A binder for this site on a bacterial carboxymuconolactone decarboxylase family protein faced a mixed chemical problem. The largely helical surface offered aromatic and aliphatic side chains, a stretch rich in glycine, and a polar flank bearing histidines and arginines. A small helical protein had to cover the oily parts without stranding a charge or crowding the backbone.

The target sequence: MNLFDTLAVHKRLFWSWLPFSGMLLGGGRIPRQDTEMIILRVAYLCECEYELQHHTRIARRFRLDDVWQQKICSYPDYSGLTHRQEALLQAVDEMVLSRTISDDTWAELAVYLDKKQCVEFAMLVSQYEALATTIATLRIQTDFA

The starting binder, a 74-residue minibinder: HLTPEERRRELNMDANIELYDLMVPYYRVTPELTEAILSGRASDEDIREILRRMQALRERFERVLEEMRERNAQ

Predicted complex (target, then binder):
Amino acid sequence: MNLFDTLAVHKRLFWSWLPFSGMLLGGGRIPRQDTEMIILRVAYLCECEYELQHHTRIARRFRLDDVWQQKICSYPDYSGLTHRQEALLQAVDEMVLSRTISDDTWAELAVYLDKKQCVEFAMLVSQYEALATTIATLRIQTDFA
Amino acid sequence: HLTPEERRRELNMDANIELYDLMVPYYRVTPELTEAILSGRASDEDIREILRRMQALRERFERVLEEMRERNAQ
């Protein structure tokens, strides 16, 4: 796996990074389906084929089929999303494109996420945006053609 | 019927999924070890069991990566 092999060139950093990433991926308070949706949206907006390739397969395991993934990977279109999904993805869009969110977007996010989940959400989006940048900068190639 | 290349691709896809699954439990063992040591209530055997689980997760993760490298070198 090219990502892990590349990051593991710096072994201490990799083994410090792995628990952090595992927490955001599946150990947090955000439901795993929402986490995978958020990751897909970040990867789509950042044009990170590496993460799209991996998370399209993972997301299917959490009931995000190809029809749902097409809706998630469609900016600035929110058609067919639930109100919760739209609130989450609007916040993702603003974070990736504008580096923060508006007060109105924050208010909608806080309807669906508690305080711990809001911290988790901000960290999750920021981490996957940084990961997309790291992958591009290090020229990490996709694992599958 | 799968070609050798298609079979290699499938094995690597399954290995990738396993690597992501192995990341998730790994976040728990580090704070669990810290709490066990600092609380003073954990037995030596309790601490050794946590260390065995940490080692098993790390070893499995490294083994999956090595299997992928070996397949890709063929």

Every structure and every effect on binding described here was computed, and none was measured. A script chose the edits, and each step was compared with the working design, the best one found up to that point. Edited positions always belong to the binder.

The first step was Y27H, in the binder's first helix. The starting design could not be placed on the target with confidence, so the tyrosine had no reliable contacts. Going by the prediction, Y27H probably improved binding, and it became the working design. The histidine lay against the target's P19, G22, M23 and G27. Glycines leave the backbone exposed, and a smaller ring may have settled against that surface more easily.

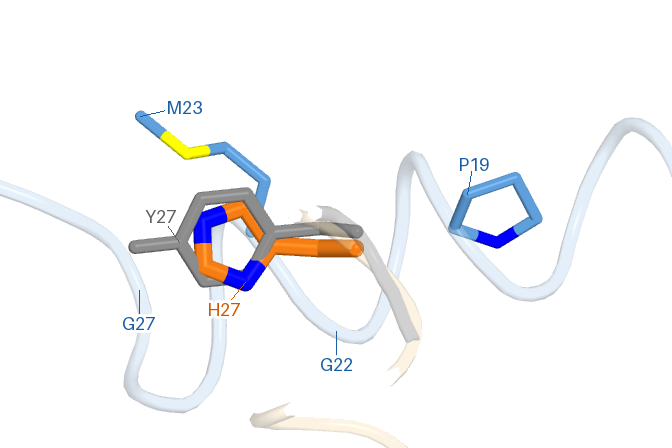
Y27H beside target P19, G22, M23 and G27, with the old side chain in gray, the new one in orange and target residues in blue. Only one of the repeated predictions is pictured each time, with dashes for its possible hydrogen bonds; the text counts only contacts that most of the models share.

Next came I17E, further back along the same helix, where the isoleucine had rested against target R57, I58 and R61. One would have expected this variant to bind more tightly than the working design, and it was kept. The glutamate formed salt bridges with both arginines while still touching I58 and R61. The likely gain was a negative charge in a positive neighborhood, on a side chain long enough to retain some packing.

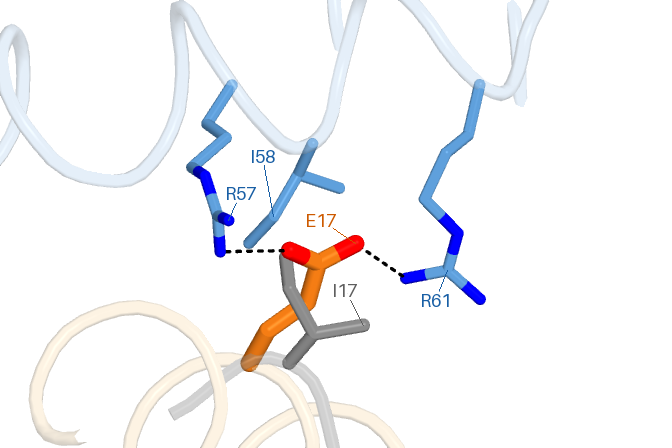
I17E with target R57, I58 and R61.

E66Q changed a second-helix glutamate that had no lasting contact with the target. Predicted affinity was neither gained nor lost, and the edit was set aside. The glutamine found no partner either, so the charge here seemed to matter little.

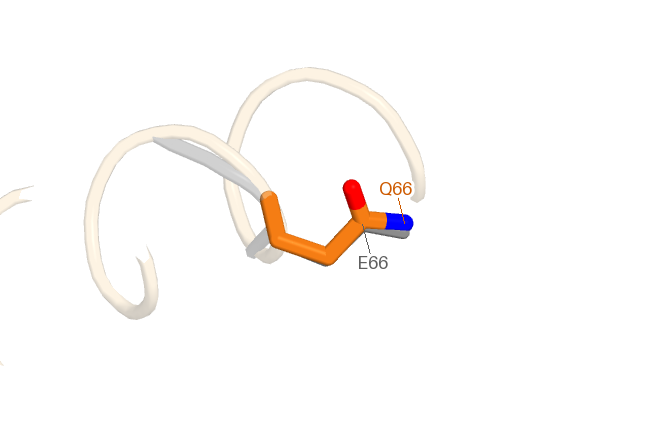
E66Q, with no target residue near enough to be drawn.

V24Y replaced a first-helix valine that sat against target L25 and G26. The edit probably impaired binding badly, according to the model, and the valine stayed. The tyrosine touched G26 and G27 instead. Elsewhere, binder Y20 lost target H55, and binder E17 shifted its packing from I58 and R61 to R57. A large ring so close to the target's backbone may have pushed the helix out of its seat.

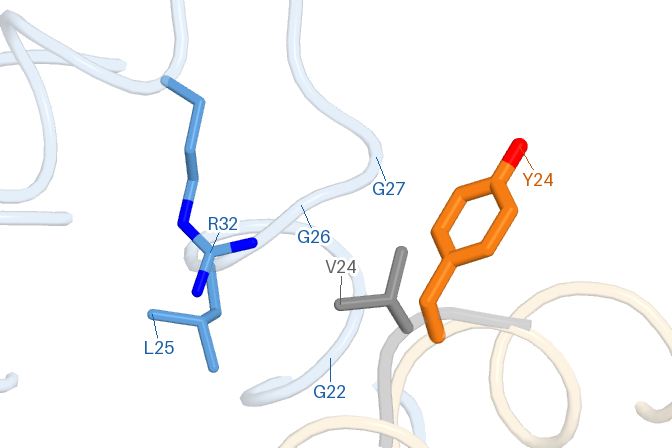
V24Y near target L25, G26 and G27.

R9D reversed a charge early in the first helix, where the arginine had leaned on target F144. The variant would have been expected to bind more weakly, and it was dropped. The aspartate still touched F144, but binder E10 lost its salt bridge to target R57, and binder M13 came away from Q53 and H54. New contacts with target M1 evidently did not compensate. A short acid is a poorer partner for an aromatic ring than arginine is, which may have unsettled this end of the helix.

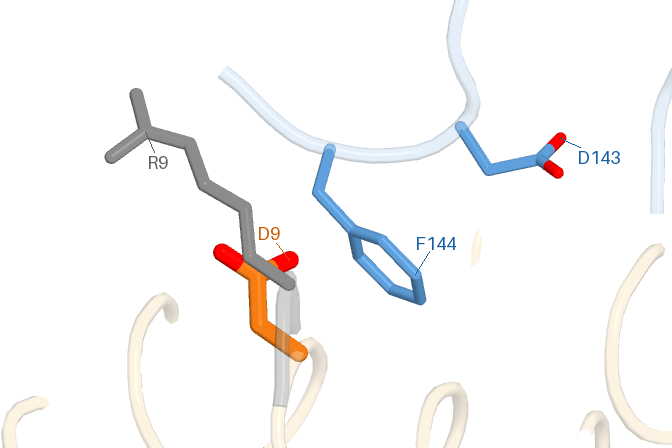
R9D with target D143 and F144.

M23N/L65N altered both helices. Binder M23 had nestled among target F4, W17, L18, S21 and G22, while L65 had only grazed N2, F4 and D5. As a result of the pair, a great deal of predicted affinity was lost, and neither edit was kept. The binder no longer had a dependable placement at all. Putting a short polar amide in the methionine's oily niche was the more obvious suspect, though the two edits were not tested separately.

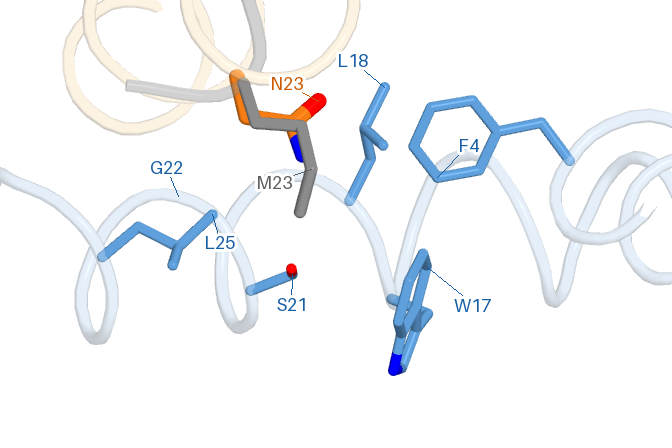
M23N among target F4, W17, L18, S21, G22 and L25.

The following step was D14E/R28H/F61I. In the first helix, D14 had formed a salt bridge with target R57, and R28 had no regular partner. In the second, F61 had touched target F4, F14 and L18. The trio probably improved binding, as modelled, and became the working design.

E14 only brushed R57, H28 stayed off the interface, and I61 lay against target F14 and W15. Binder M23 gained target L25 and binder L65 gained D5 and F14, although E17 lost its hold on I58 and R61. The smaller residue at 61 may have let its neighbors move closer, but this step alone could not assign the credit.

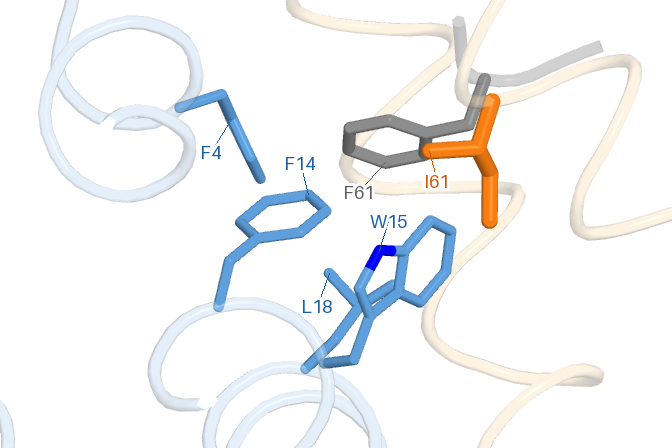
F61I with target F4, F14, W15 and L18.

E17R reversed the charge of a glutamate that by now lay along target R57 and formed a salt bridge with it. One would have expected weaker binding from this variant, so E17 remained. The new arginine sat against target R61, placing two positive charges together. Binder E14 picked up a salt bridge to R57, but that apparently did not offset the repulsion and the lost pairing.

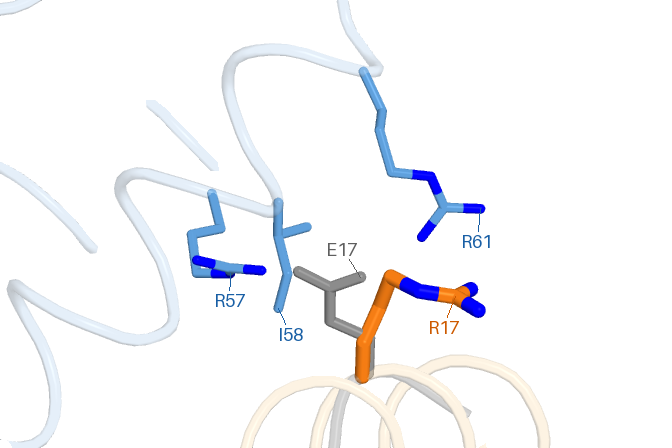
E17R with target R57, I58 and R61.

E17I/N72D took the same R57-bound glutamate back to isoleucine and changed an asparagine, near the end of the second helix, that had just skimmed target D5. Computed affinity neither rose nor fell, and the working design stood. I17 packed against R57 and I58, while D72 came close to the like-charged D5. Given the earlier gain from I17E, the tie was unexpected. Packing may have substituted for the salt bridge in this later design, though the paired edit left that uncertain.

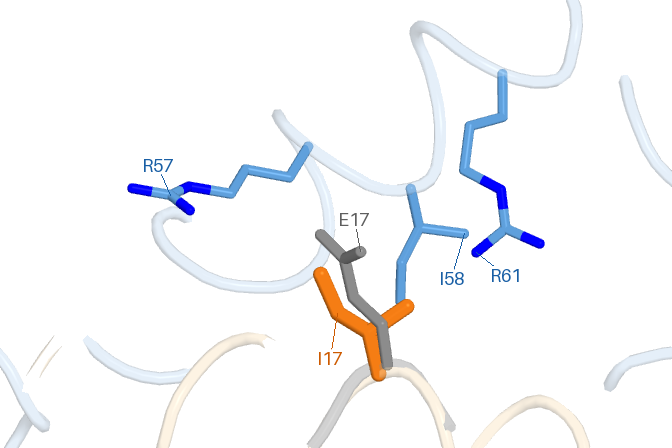
E17I with target R57, I58 and R61.

I61F, made alone, restored the original phenylalanine where isoleucine had been touching target F14 and W15. By the model's account it probably impaired binding, and I61 was retained. The ring regained F4 and L18 but gave up W15, while binder M23 lost target L25 and binder L65 lost F4 and D5. This isolated a benefit of isoleucine at 61, plausibly because it left room for neighboring side chains to pack.

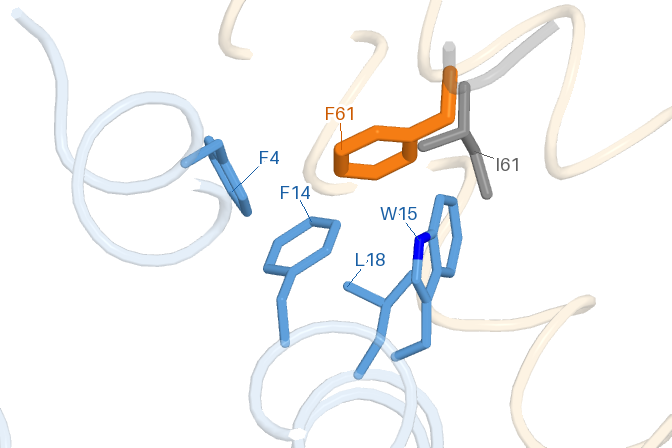
I61F with target F4, F14, W15 and L18.

E14Q removed the charge from a residue at the very edge of contact with target R57. The variant would have been expected to bind about as tightly as the working design, and it was not adopted. Glutamine brushed R57 just as lightly, suggesting that the charge had contributed little.

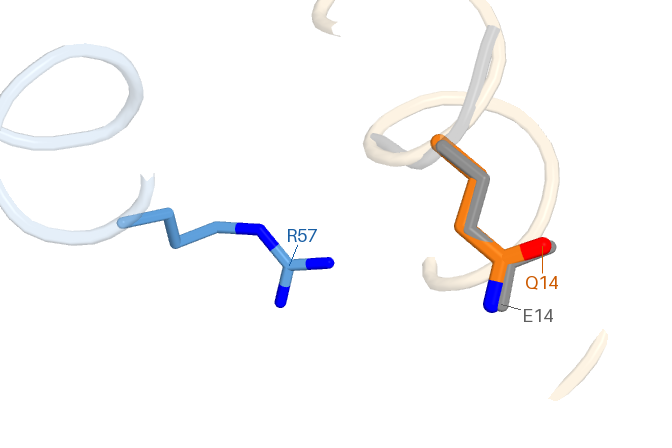
E14Q beside target R57.

N16M/L65M put a methionine in each helix. N16 had touched target H54, and L65 had touched F4, D5 and F14. With these edits, predicted affinity was gained, and both were carried forward.

M16 reached across target M1, H54, R57, I58 and F144, while M65 kept F4 and F14. Binder Y20 gained a hydrogen bond to H54, and a few packing contacts elsewhere were traded for others. A long, flexible side chain covering more surface at 16 was a plausible explanation, but either edit could have contributed.

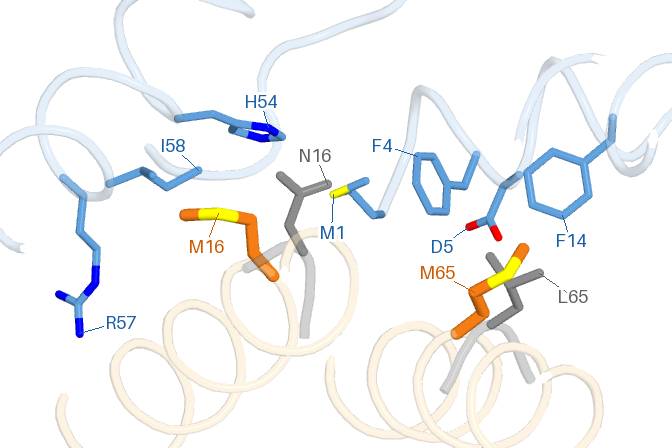
N16M/L65M with target M1, F4, D5, F14, H54, R57 and I58.

P31R/E62L changed a first-helix proline with no consistent target contact and a second-helix glutamate lying against target W15. The pair probably improved binding in the model, and it became the working design. R31 also stayed clear of the target, and L62 took over the contact with W15. Binder M13 gained target Q53 and H54, while M16 moved from M1, R57 and I58 toward N2. Leucine is a natural partner for a tryptophan ring, but removing proline could also have steadied the helix, and the two effects were not separated.

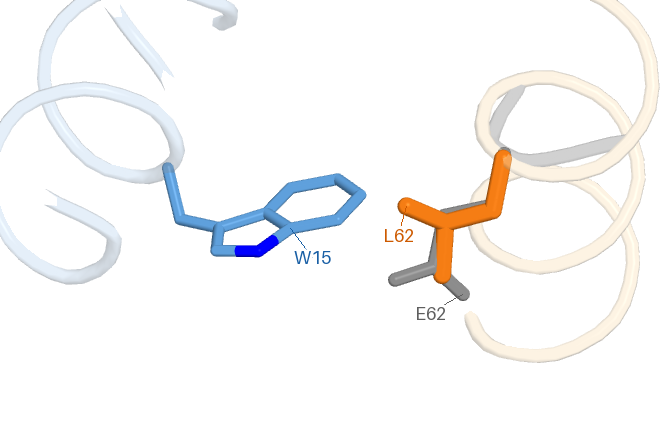
E62L against target W15.

E17I/D21R removed two acids facing the target's arginines. E17 had touched I58 and bridged to R57, and D21 had bridged to R61. One would have expected this variant to bind just about as tightly, and the working design was unchanged. I17 rested on R61, and R21 had no settled partner. Binder E10 lost its bridge to R57 and M13 lost Q53 and H54, while M16 regained M1, R57 and I58. That repacking may have compensated, but the contacts did not clearly explain why losing the salt bridges cost so little.

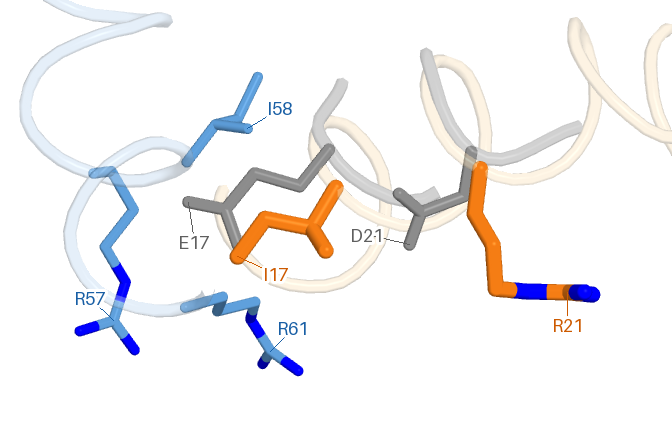
E17I/D21R with target R57, I58 and R61.

D21S replaced only the aspartate paired with target R61. Modelled affinity was neither gained nor lost, and D21 stayed. The serine made no lasting contact, but binder E17 took up a salt bridge with R61, so one acid appeared able to cover for the other.

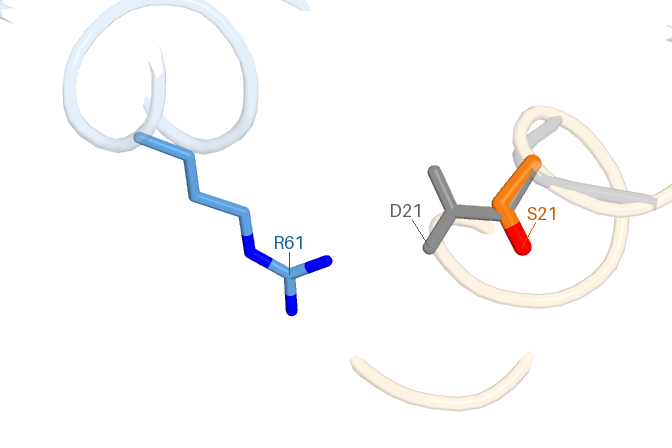
D21S beside target R61.

L19F enlarged a first-helix leucine that touched target F4. On the prediction it probably made no difference to binding, and it was left out. The phenylalanine spread over target M1, F4, F14 and L18. Meanwhile binder M13 lost Q53 and H54, and M16 exchanged N2 for M1, R57 and F144. The extra coverage seemed to rearrange the interface without strengthening it.

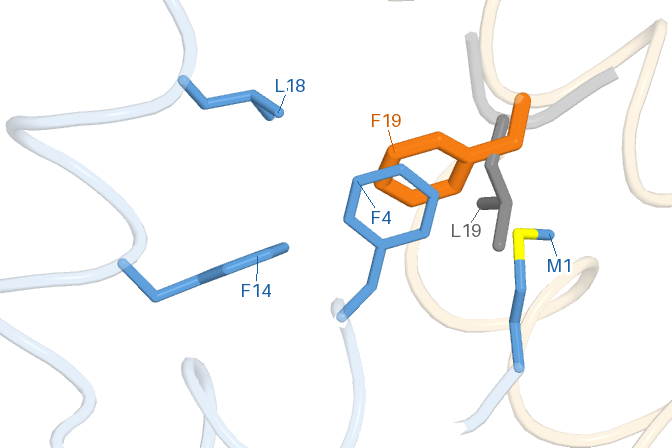
L19F with target M1, F4, F14 and L18.

The best design overall was therefore the one reached with P31R/E62L. It carried D14E/N16M/I17E/Y27H/R28H/P31R/F61I/E62L/L65M, had a confidently modelled interface, and was predicted to bind far better than the start.

Its sequence: HLTPEERRRELNMEAMEELYDLMVPYHHVTRELTEAILSGRASDEDIREILRRMQALRERILRVMEEMRERNAQ

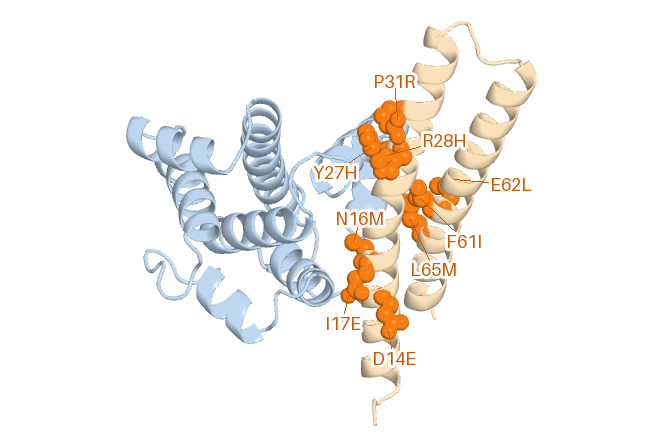
The final complex, with the target in pale blue, the binder in pale orange and side chains that differ from the start as orange spheres.

The predictions favored a closely fitted hydrophobic center. On the binder's first helix, M23 sat among target F4, W17 and L18, and Y20 spanned F4, L25, H54 and I58 while hydrogen bonding to E51. Binder Y26 covered target W15, L18 and P19. The glycine-rich stretch suited modest side chains, namely valine at 24 and histidine at 27, which ended up hydrogen bonded to the backbone of target P19. On the second helix, isoleucine was preferred to phenylalanine at 61, joining L62 against target W15, with M65 on F4 and F14.

Toward the polar flank, the favored design laid M13 and M16 against target H54 and offered E10, E17 and D21 to R57 and R61, although the acids at 17 and 21 could be replaced in some combinations without predicted loss. The changes to avoid, by these predictions, were a bulky ring at 24 or 61, an aspartate at 9, an arginine at 17, and short polar residues at 23 and 65 together.